Changing a minibinder against a pseudaminic acid biosynthesis N-acetyl transferase

The starting design was a 63-residue minibinder that lay against its target, a pseudaminic acid biosynthesis N-acetyl transferase from Bacteroidota, mainly through its second and third helices.

Target sequence: MSLSMYPKKEFFLHNLSQLSIEGFSWEVIDNSHSNFILKWRNNPNNLKFFDNQKVLTLNDQIDFLNNYNKLDRIDLILKKEDIPIGVFNIKNLGTMPEYGALIGDELYRGKGIGLLAKNSILDYWFNVLDETIIYVKNKRINKKVIESNLRLGFGFYDEDDEYVILSLDKETYNTSK

Starting binder: MRRRFERFLRRLYRRREISRFDLELLLNQYDAGNFDEIRERAFRSSGRSREAFRRIIDFLRER

Predicted starting complex, target first:
């Protein structure tokens, strides 16, 4: 057996209605989102926290999507009035599941939607999929994101010179919510 | 080959080029045969981690 995939990935992909946020809709990542993703990922304000040696190209994104079914991850686009505003994902689903997000639309930054989306996804992960743990990996310079995760109940797991890794288990999540 | 890969990753960890999280993740992905995941993670990595992941990919190509 040369490839192992998270067994509940297909269920997750086909049961998004349980991620409900009033006034918003969720959609699995596809090519219709690619130009928005490129705009968000290549934004100079975000790029300074990424490797400056490589800007994401449209071909890079298309190649990612063409191989997506082989990747053990789920990527969801949050939309308002049919306009993509951010991407939210869980990577490494069957091994060391890692939550990530990017609010790309400036109108929605700082308005709490990122927290609502995160809570919706965490609740689905722990209570619908019955999973036990999730991680976040944040650059040390992203102090606001780290503090936000700590307030949600994430705790210290590990670190290296550039990153802090936090974890959250199901019992802590359910007790703190 | 698995033992060689683990020794290589533990060397990177001791040098603080990867975290314990990355060490555990990469061993799990190797054992599960998820090499496409390892490659995608390397491609999307940034900063100091990009160089470590490039060496990880080079190591795996010897297989």
């Amino acid at each position: 057996m040369s490839l192992s995939m998270y067994p509940k990935k297909e269920f997750f992909l086909h049961n998004l209605s349980q991620l409900s946020i009033e006034g918003f809709s969720w959609e699995v990542i596809d090519n219709s989102h690619s130009n928005f993703i490129l705009k968000w990922r290549n934004n100079p304000n975000n790029l300074k926290f990424f490797d400056n040696q490589k800007v994401l190209t449209l071909n890079d994104q298309i190649d990612f999507l063409n191989n997506y079914n082989k990747l053990d991850r789920i990527d969801l686009i949050l939309k308002k009035e049919d306009i993509p505003i951010g991407v939210f994902n869980i990577k490494n689903l069957g091994t060391m599941p890692e939550y990530g997000a990017l609010i790309g639309d400036e109108l929605y930054r700082g308005k709490g939607i990122g927290l609502l989306a995160k809570n919706s996804i965490l609740d689905y992960w722990f209570n619908v999929l019955d999973e036990t743990i999730i991680y976040v990996k944040n650059k040390r310079i992203n102090k606001k994101v780290i503090e936000s995760n700590l307030r949600l109940g994430f705790g210290f797991y590990d670190e290296d010179d550039e990153y802090v890794i936090l974890s959250l288990d199901k019992e802590t999540y359910n007790t703190s919510k | 080959m698995r033992r060689r890969f683990e020794r290589f990753l533990r060397r990177l960890y001791r040098r603080r080029e990867i975290s314990r999280f990355d060490l555990e993740l990469l061993l799990n992905q190797y054992d599960a045969g998820n090499f496409d995941e390892i490659r995608e993670r390397a491609f999307r990595s940034s900063g100091r981690s990009r160089e470590a992941f490039r060496r990880i990919i080079d190591f795996l190509r010897e297989r």

On helix 2, the binder's Phe21 rested among the target's Met96, Glu98, Tyr135, Tyr157 and Ile165, while its Leu25 touched the target's Asn92 and Met96. Helix 3 ran past the target's Phe64, Leu71 and Asp72, and binder Arg41 formed a salt bridge with target Glu98.

Nothing was measured in a laboratory: the structures came from a prediction model, whose score for the interface decided each outcome. Each trial mutated the best binder so far, called the parent, and was compared with it.

Trial 1 made R14E, reversing a charge on helix 1, where Arg14 had no lasting contact with the target. Predicted affinity was essentially unchanged, and the starting design remained the parent. Glu14 made no lasting contact either, which probably explains the indifference. Some hydrogen bonds shifted elsewhere, to no net effect.

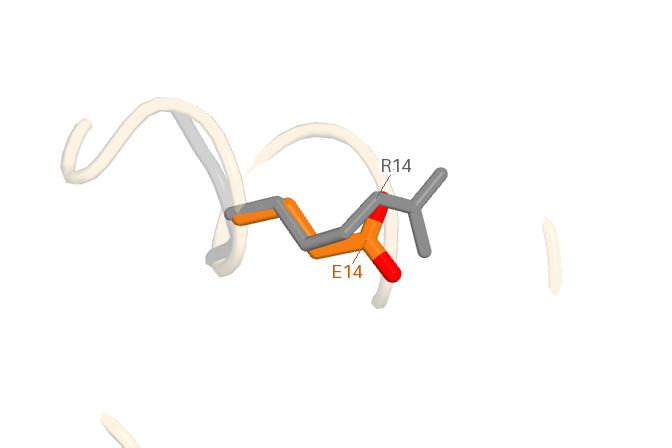
R14E, with no target residue near enough to draw; close-ups show the old side chain in gray, the new in orange and target residues in blue. Dashes in these pictures mark polar contacts in a single prediction; the description keeps to bonds found in a majority of the models.

Trial 2 tested S49I on helix 4, where the serine only grazed the target's Glu162 and Tyr163. The variant ranked about level with the parent and was not kept. Ile49 did lie against Tyr163, but this extra nonpolar contact apparently counted for little.

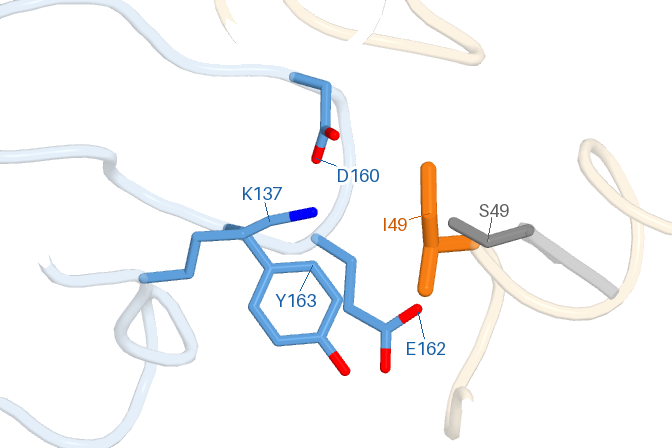
S49I beside the target's Lys137, Asp160, Glu162 and Tyr163.

Trial 3 introduced S46N in the loop after helix 3. Ser46 had brushed the target's Phe50, Asp51, Lys139, Glu162 and Tyr163. By the model, the variant was about as likely to bind as the parent, which stayed. Asn46 settled against Phe50 and Asp51, so either small polar residue seemed acceptable here.

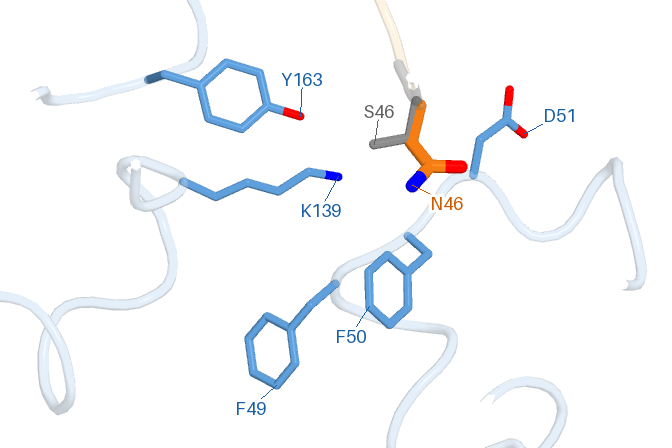
S46N with the target's Phe49, Phe50, Asp51, Lys139 and Tyr163.

Trial 4 made N28R on helix 2, where the asparagine leaned on the target's Thr95. Predicted affinity was higher, and the variant became the parent. Arg28 kept that contact, hydrogen-bonded to the Thr95 backbone and reached target Met96 as well. Arginine has a long carbon stem for packing and a tip that donates hydrogen bonds, and both probably helped. Elsewhere, binder Ser46 gained a hydrogen bond to the backbone of target Asp51, while binder Arg44 lost touch with target Gln61 and Phe64.

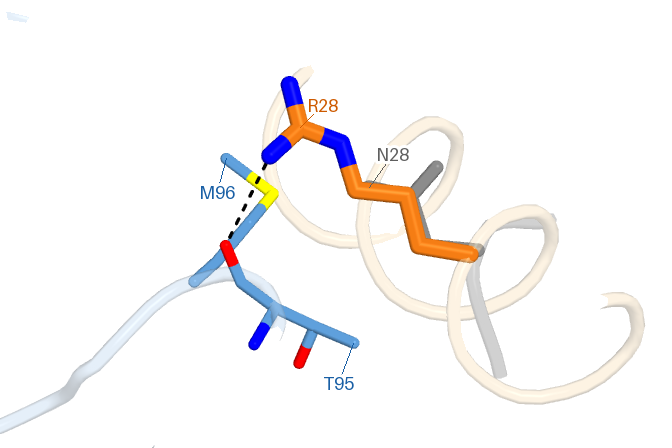
N28R next to the target's Thr95 and Met96.

Trial 5 combined R20N/D22W on helix 2. Arg20 had lain against the target's Tyr157, hydrogen-bonding to its side chain and backbone, and used its own backbone to bond to target Asp158. Asp22 had formed a salt bridge with target Lys137, close to the like-charged Asp160. The pair was predicted to impair binding severely and was discarded. The model could not place this binder with confidence, so no new contacts could be read. Shortening the arginine or replacing the acid with a bulky ring could each have been responsible.

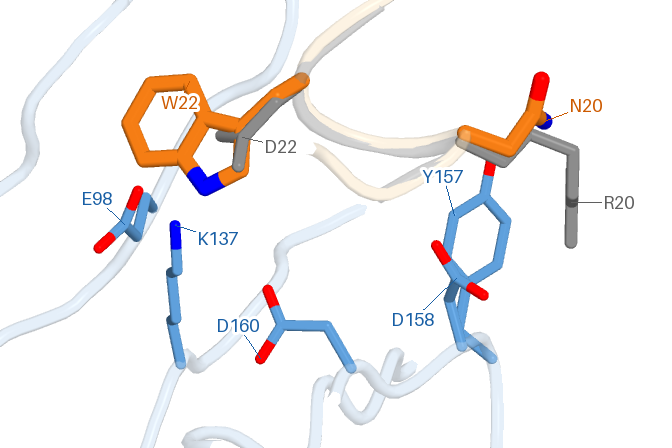
R20N/D22W, overlaid on the parent's pose, with the target's Glu98, Lys137, Tyr157, Asp158 and Asp160.

Trial 6 paired F21T/R44F. Phe21 had nestled among the target's Met96, Tyr135, Tyr157 and Ile165, while Arg44, on helix 3, sat near another positive charge, the target's Arg41. The variant ranked far worse and was dropped. No reliable binding pose emerged. Threonine is too small to cover a hydrophobic patch as a phenyl ring does, which offers one explanation, but the effect of Phe44 could not be separated from it.

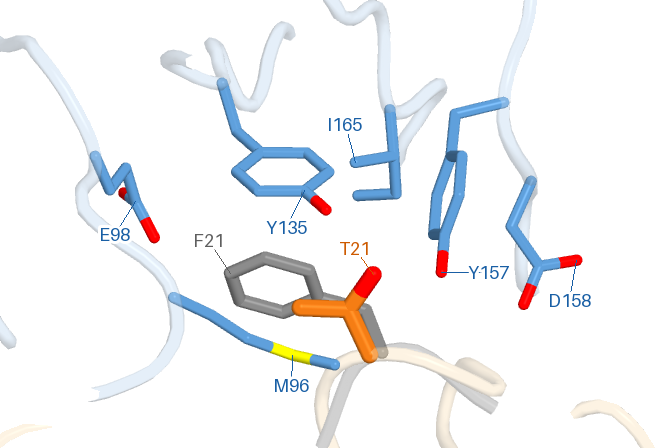
F21T among the target's Met96, Glu98, Tyr135, Tyr157, Asp158 and Ile165.

Trial 7 made R44E, reversing the charge that lay near the target's Arg41. This was predicted to improve binding, and it joined N28R in the parent. Glu44 formed salt bridges with the target's Arg73 and Lys91. This part of the target is basic, so the gain plausibly came from trading repulsion for attraction. It came even though binder Arg20 lost its hydrogen bond to the side chain of target Tyr157, and binder Arg41 now lay near the like-charged target Lys91.

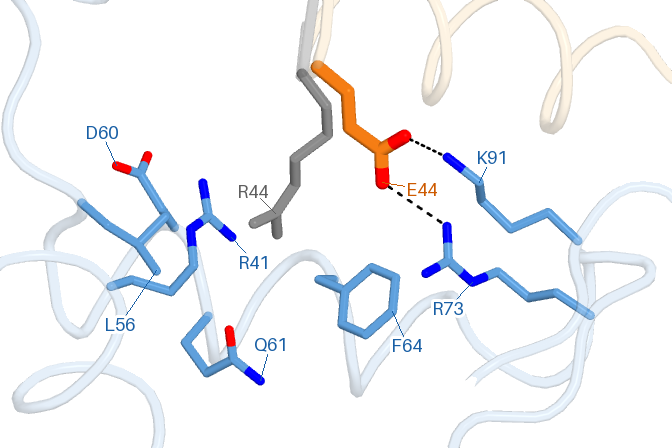
R44E with the target's Arg41, Leu56, Asp60, Gln61, Phe64, Arg73 and Lys91.

Trial 8 tested R20F/E40F. Arg20 still rested on the target's Tyr157 and bonded to its backbone, and Glu40, on helix 3, lay against the target's Phe64 and Leu71. The variant was inferior by the score and was set aside. Phe40 widened its contacts to include target Asp63 and Asn67, but Phe20 kept only the backbone hydrogen bond to target Asp158. Among other shifts, binder Glu24 and Gln29 lost their hydrogen bonds to target Tyr157 and Asn92. The losses along helix 2 may have outweighed the added packing, though neither mutation was tested alone.

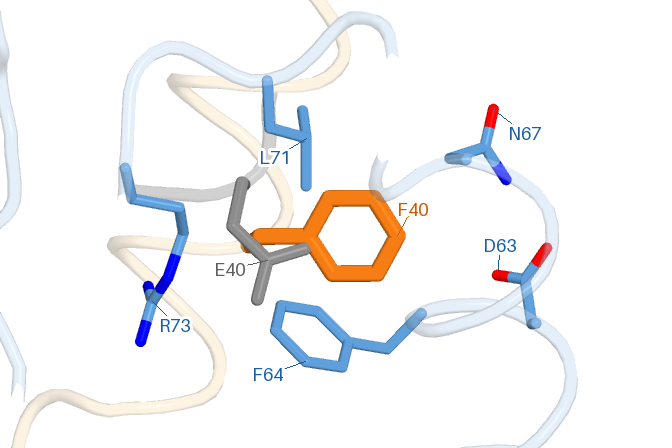
E40F beside the target's Asp63, Phe64, Asn67, Leu71 and Arg73.

Trial 9 introduced Q29K/N34A. Gln29, on helix 2, had hydrogen-bonded to the target's Asn92, and Asn34, in the following loop, had both touched and hydrogen-bonded to the target's Tyr6. Predicted affinity was much lower, so the parent stood. Lys29 preserved the bond to Asn92, whereas Ala34 had no stable contact, and binder Asp36 came away from target Lys70. Losing the hold on Tyr6 may have mattered, but so may the new positive charge at position 29.

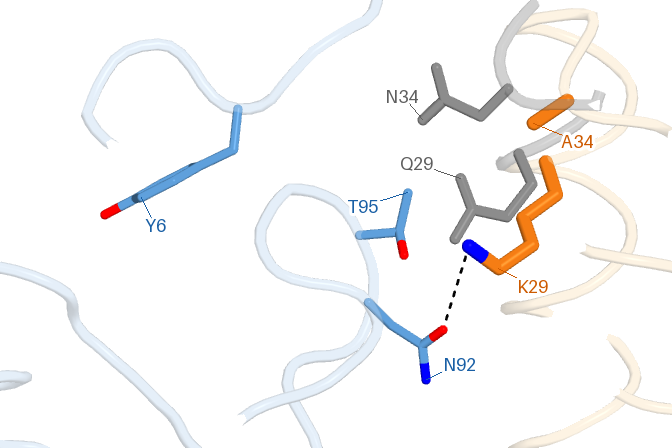
Q29K/N34A with the target's Tyr6, Asn92 and Thr95.

Trial 10 made R48K in the loop after helix 3, where the arginine touched the target's Asp161 and formed a salt bridge with it. The mutation had little predicted effect on binding and was not adopted. Lys48 made the same salt bridge, suggesting that either basic side chain could serve.

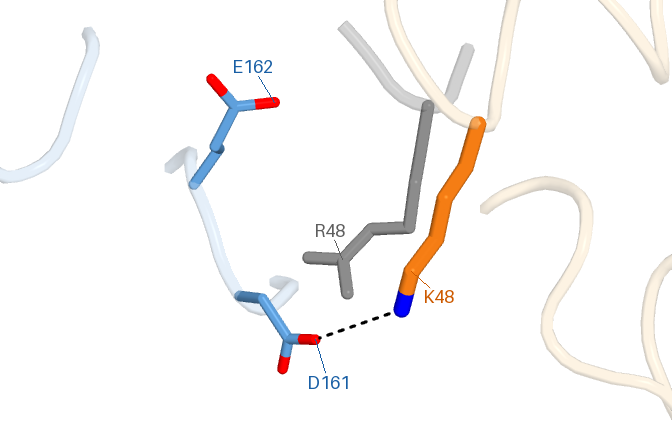
R48K near the target's Asp161 and Glu162.

Trial 11 combined F21I/E40R, changing the ring that sat on the target's Met96, Tyr135, Tyr157 and Ile165 and the glutamate that lay on its Phe64 and Leu71. By the model, this variant was far less likely to bind, and it was rejected. Its position on the target was too uncertain to yield contacts. Isoleucine is hydrophobic but lacks a broad, flat ring, and Arg40 would bring positive charge toward a basic region of the target. Either could have contributed.

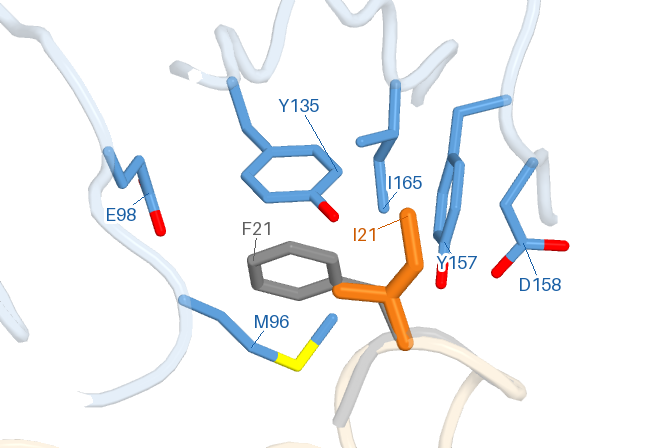
F21I, superimposed on the parent's pose, among the target's Met96, Glu98, Tyr135, Tyr157, Asp158 and Ile165.

Trial 12 paired R20F/D22K. Arg20 held the target's Tyr157 as before, while Asp22 made only a glancing contact with the target's Lys137 in this parent. The variant was far inferior by the score and went no further. The model found no convincing placement for it. Phenylalanine cannot donate a side-chain hydrogen bond, and Lys22 might have been repelled by Lys137, but the two effects could not be told apart.

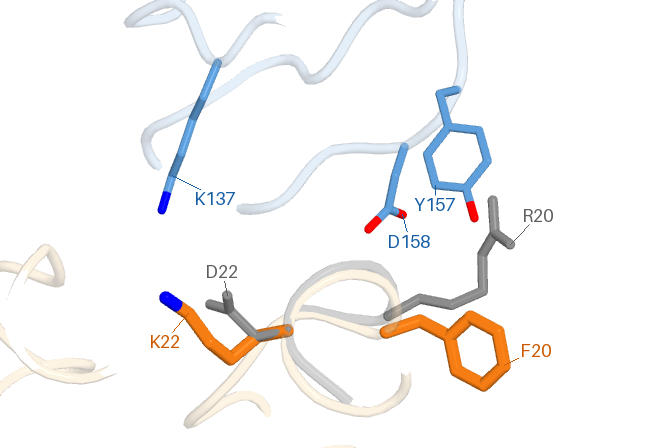
R20F/D22K, laid over the parent's pose, with the target's Lys137, Tyr157 and Asp158.

Trial 13 tested N34K/E37F. Asn34 had engaged the target's Tyr6, and Glu37, on helix 3, had lain against the target's Leu71 and Asp72 and hydrogen-bonded to the Asp72 backbone. The pair was predicted to impair binding greatly, and the parent was retained. Both new residues touched Tyr6, Lys34 formed a salt bridge with Asp72, and Phe37 also rested on Asp72. However, both original hydrogen bonds and the contact from position 37 to Leu71 disappeared. Binder Gln29, Asp36 and Glu40 lost contacts too, suggesting that the larger side chains disturbed the fit around them.

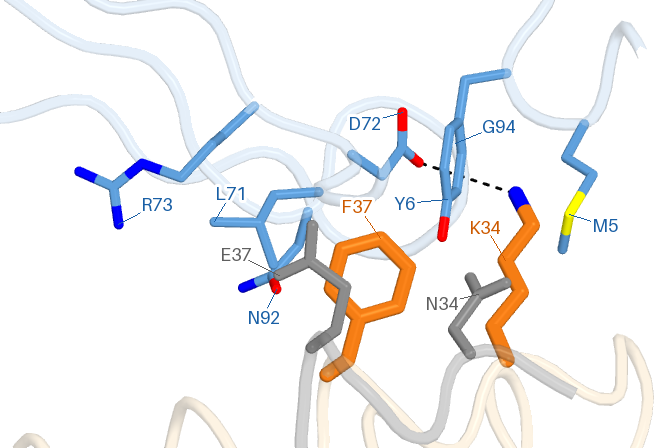
N34K/E37F with the target's Met5, Tyr6, Leu71, Asp72, Arg73, Asn92 and Gly94.

Trial 14 made R20Y, replacing the arginine that lay along the target's Tyr157 and bonded to its backbone. Predicted affinity fell sharply, and the mutation was discarded. Like Phe20 in trial 8, Tyr20 kept only the backbone bond to target Asp158, which does not require a particular side chain. Binder Asn34 also packed less against target Tyr6. This single mutation showed that position 20 mattered in itself, probably because arginine's reach and hydrogen bonding suited Tyr157 in a way that the tested replacements did not.

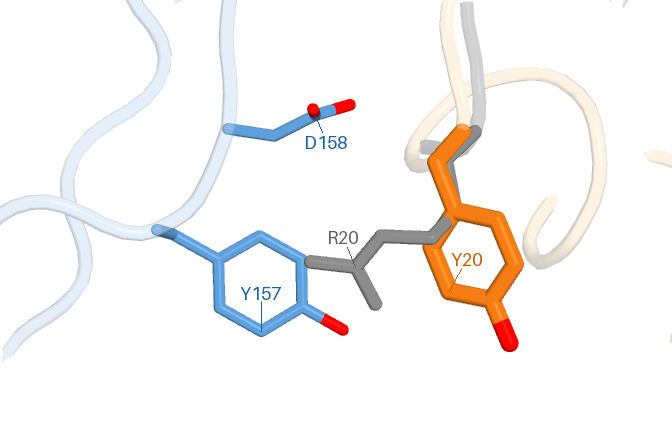
R20Y beside the target's Tyr157 and Asp158.

Trial 15 introduced E24Q on helix 2, where the glutamate touched the target's Met96 and hydrogen-bonded to its Tyr157. The variant ranked alongside the parent and did not replace it. Gln24 reproduced both contacts, so the negative charge appeared dispensable.

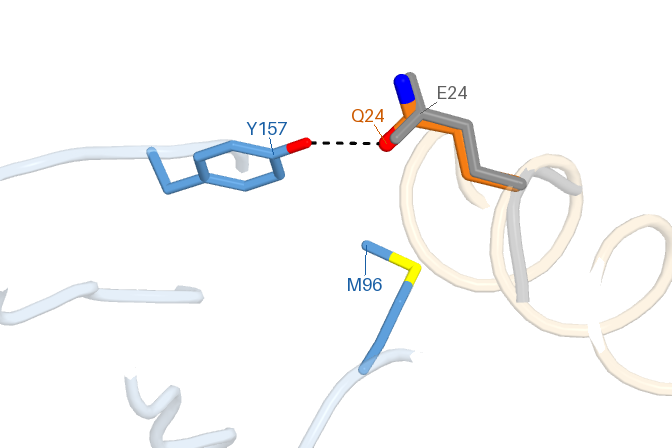
E24Q with the target's Met96 and Tyr157.

Trial 16 tested N34Y at the loop position that touched and hydrogen-bonded to the target's Tyr6. Predicted affinity stayed about the same, and Asn34 was kept. Tyr34 lay against the target's Met5, Tyr6 and Thr95 and bonded to the Met5 backbone, while binder Phe43 lost contact with target Asp60. The new contacts may simply have compensated for the old, and bulk alone was evidently tolerated at position 34.

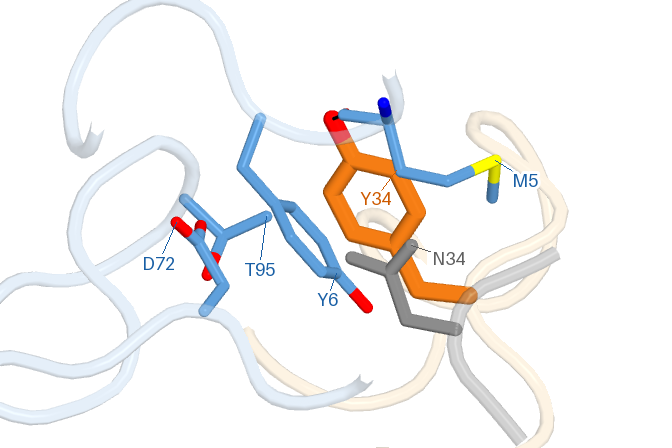
N34Y among the target's Met5, Tyr6, Asp72 and Thr95.

Trial 17 made E24D, shortening the side chain that reached the target's Met96 and Tyr157. The variant was comparable to the parent by the score and was not carried forward. Asp24 still touched Met96 but lost the hydrogen bond to Tyr157. That bond was apparently of little importance, although a salt bridge gained between binder Arg16 and target Asp161 could have offset its loss.

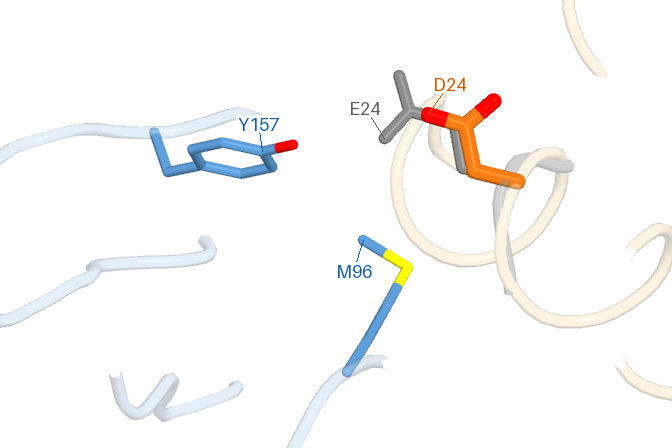
E24D next to the target's Met96 and Tyr157.

Trial 18 combined E37D/F43R on helix 3. Glu37 had rested on the target's Leu71 and Asp72 and bonded to the Asp72 backbone, while Phe43 had lain against the target's Leu56 and Asp60. Predicted affinity was much higher, and the variant became the parent. Asp37 kept the glutamate's contacts and added a hydrogen bond to target Tyr6, whereas Arg43 had no lasting target contact. The shorter acid may have fitted this site more closely, but the contacts do not readily explain so large a gain, and neither mutation can be credited alone.

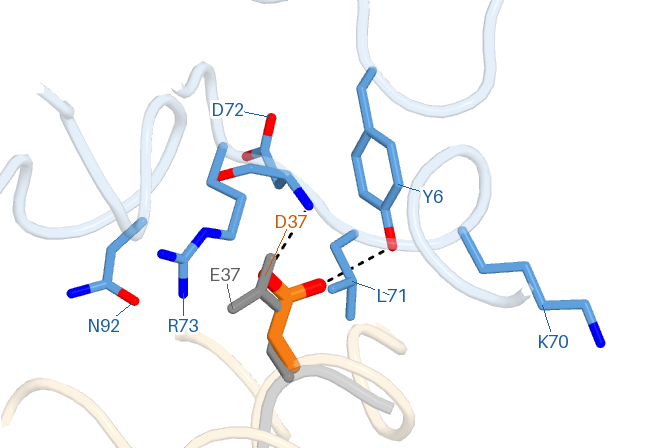
E37D with the target's Tyr6, Lys70, Leu71, Asp72, Arg73 and Asn92.

The best design overall carried N28R/E37D/F43R/R44E. It ranked far better than the starting design, and the model was confident of its interface.

Final binder: MRRRFERFLRRLYRRREISRFDLELLLRQYDAGNFDDIRERARESSGRSREAFRRIIDFLRER

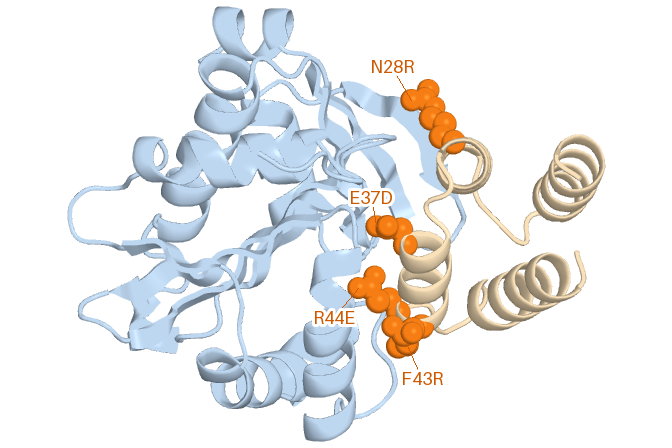
The final complex, with the target in pale blue, the binder in pale orange and the side chains that differ from the start as orange spheres.

For this target, the predictions favor a binder whose helix 2 lays Arg20 along the target's Tyr157, sets Phe21 on its Met96, Tyr135, Tyr157 and Ile165, and extends Arg28 to its Thr95 backbone. The evidence for both arginines came from single mutations, whereas Phe21 was replaced only in pairs. Binder Asp22, Leu25 and Gln29 supported this face by meeting target Lys137, Met96 and Asn92.

On helix 3, the predictions favor an acid at position 44, facing the target's Arg73 and Lys91. They also favor Asp37, by the target's Tyr6, Leu71 and Asp72, at least when accompanied by Arg43. Binder Glu40 stayed against target Phe64 and Leu71, and binder Arg41 stayed paired with target Glu98. Positions 14, 24, 46, 48 and 49 tolerated the substitutions tried, and position 34 accepted tyrosine.

The predictions argue most directly against an aromatic residue at position 20 and arginine at position 44. On the weaker evidence of paired mutations, they also discourage a smaller residue at position 21, tryptophan or lysine at 22, phenylalanine or arginine at 40, and the combinations Q29K/N34A and N34K/E37F.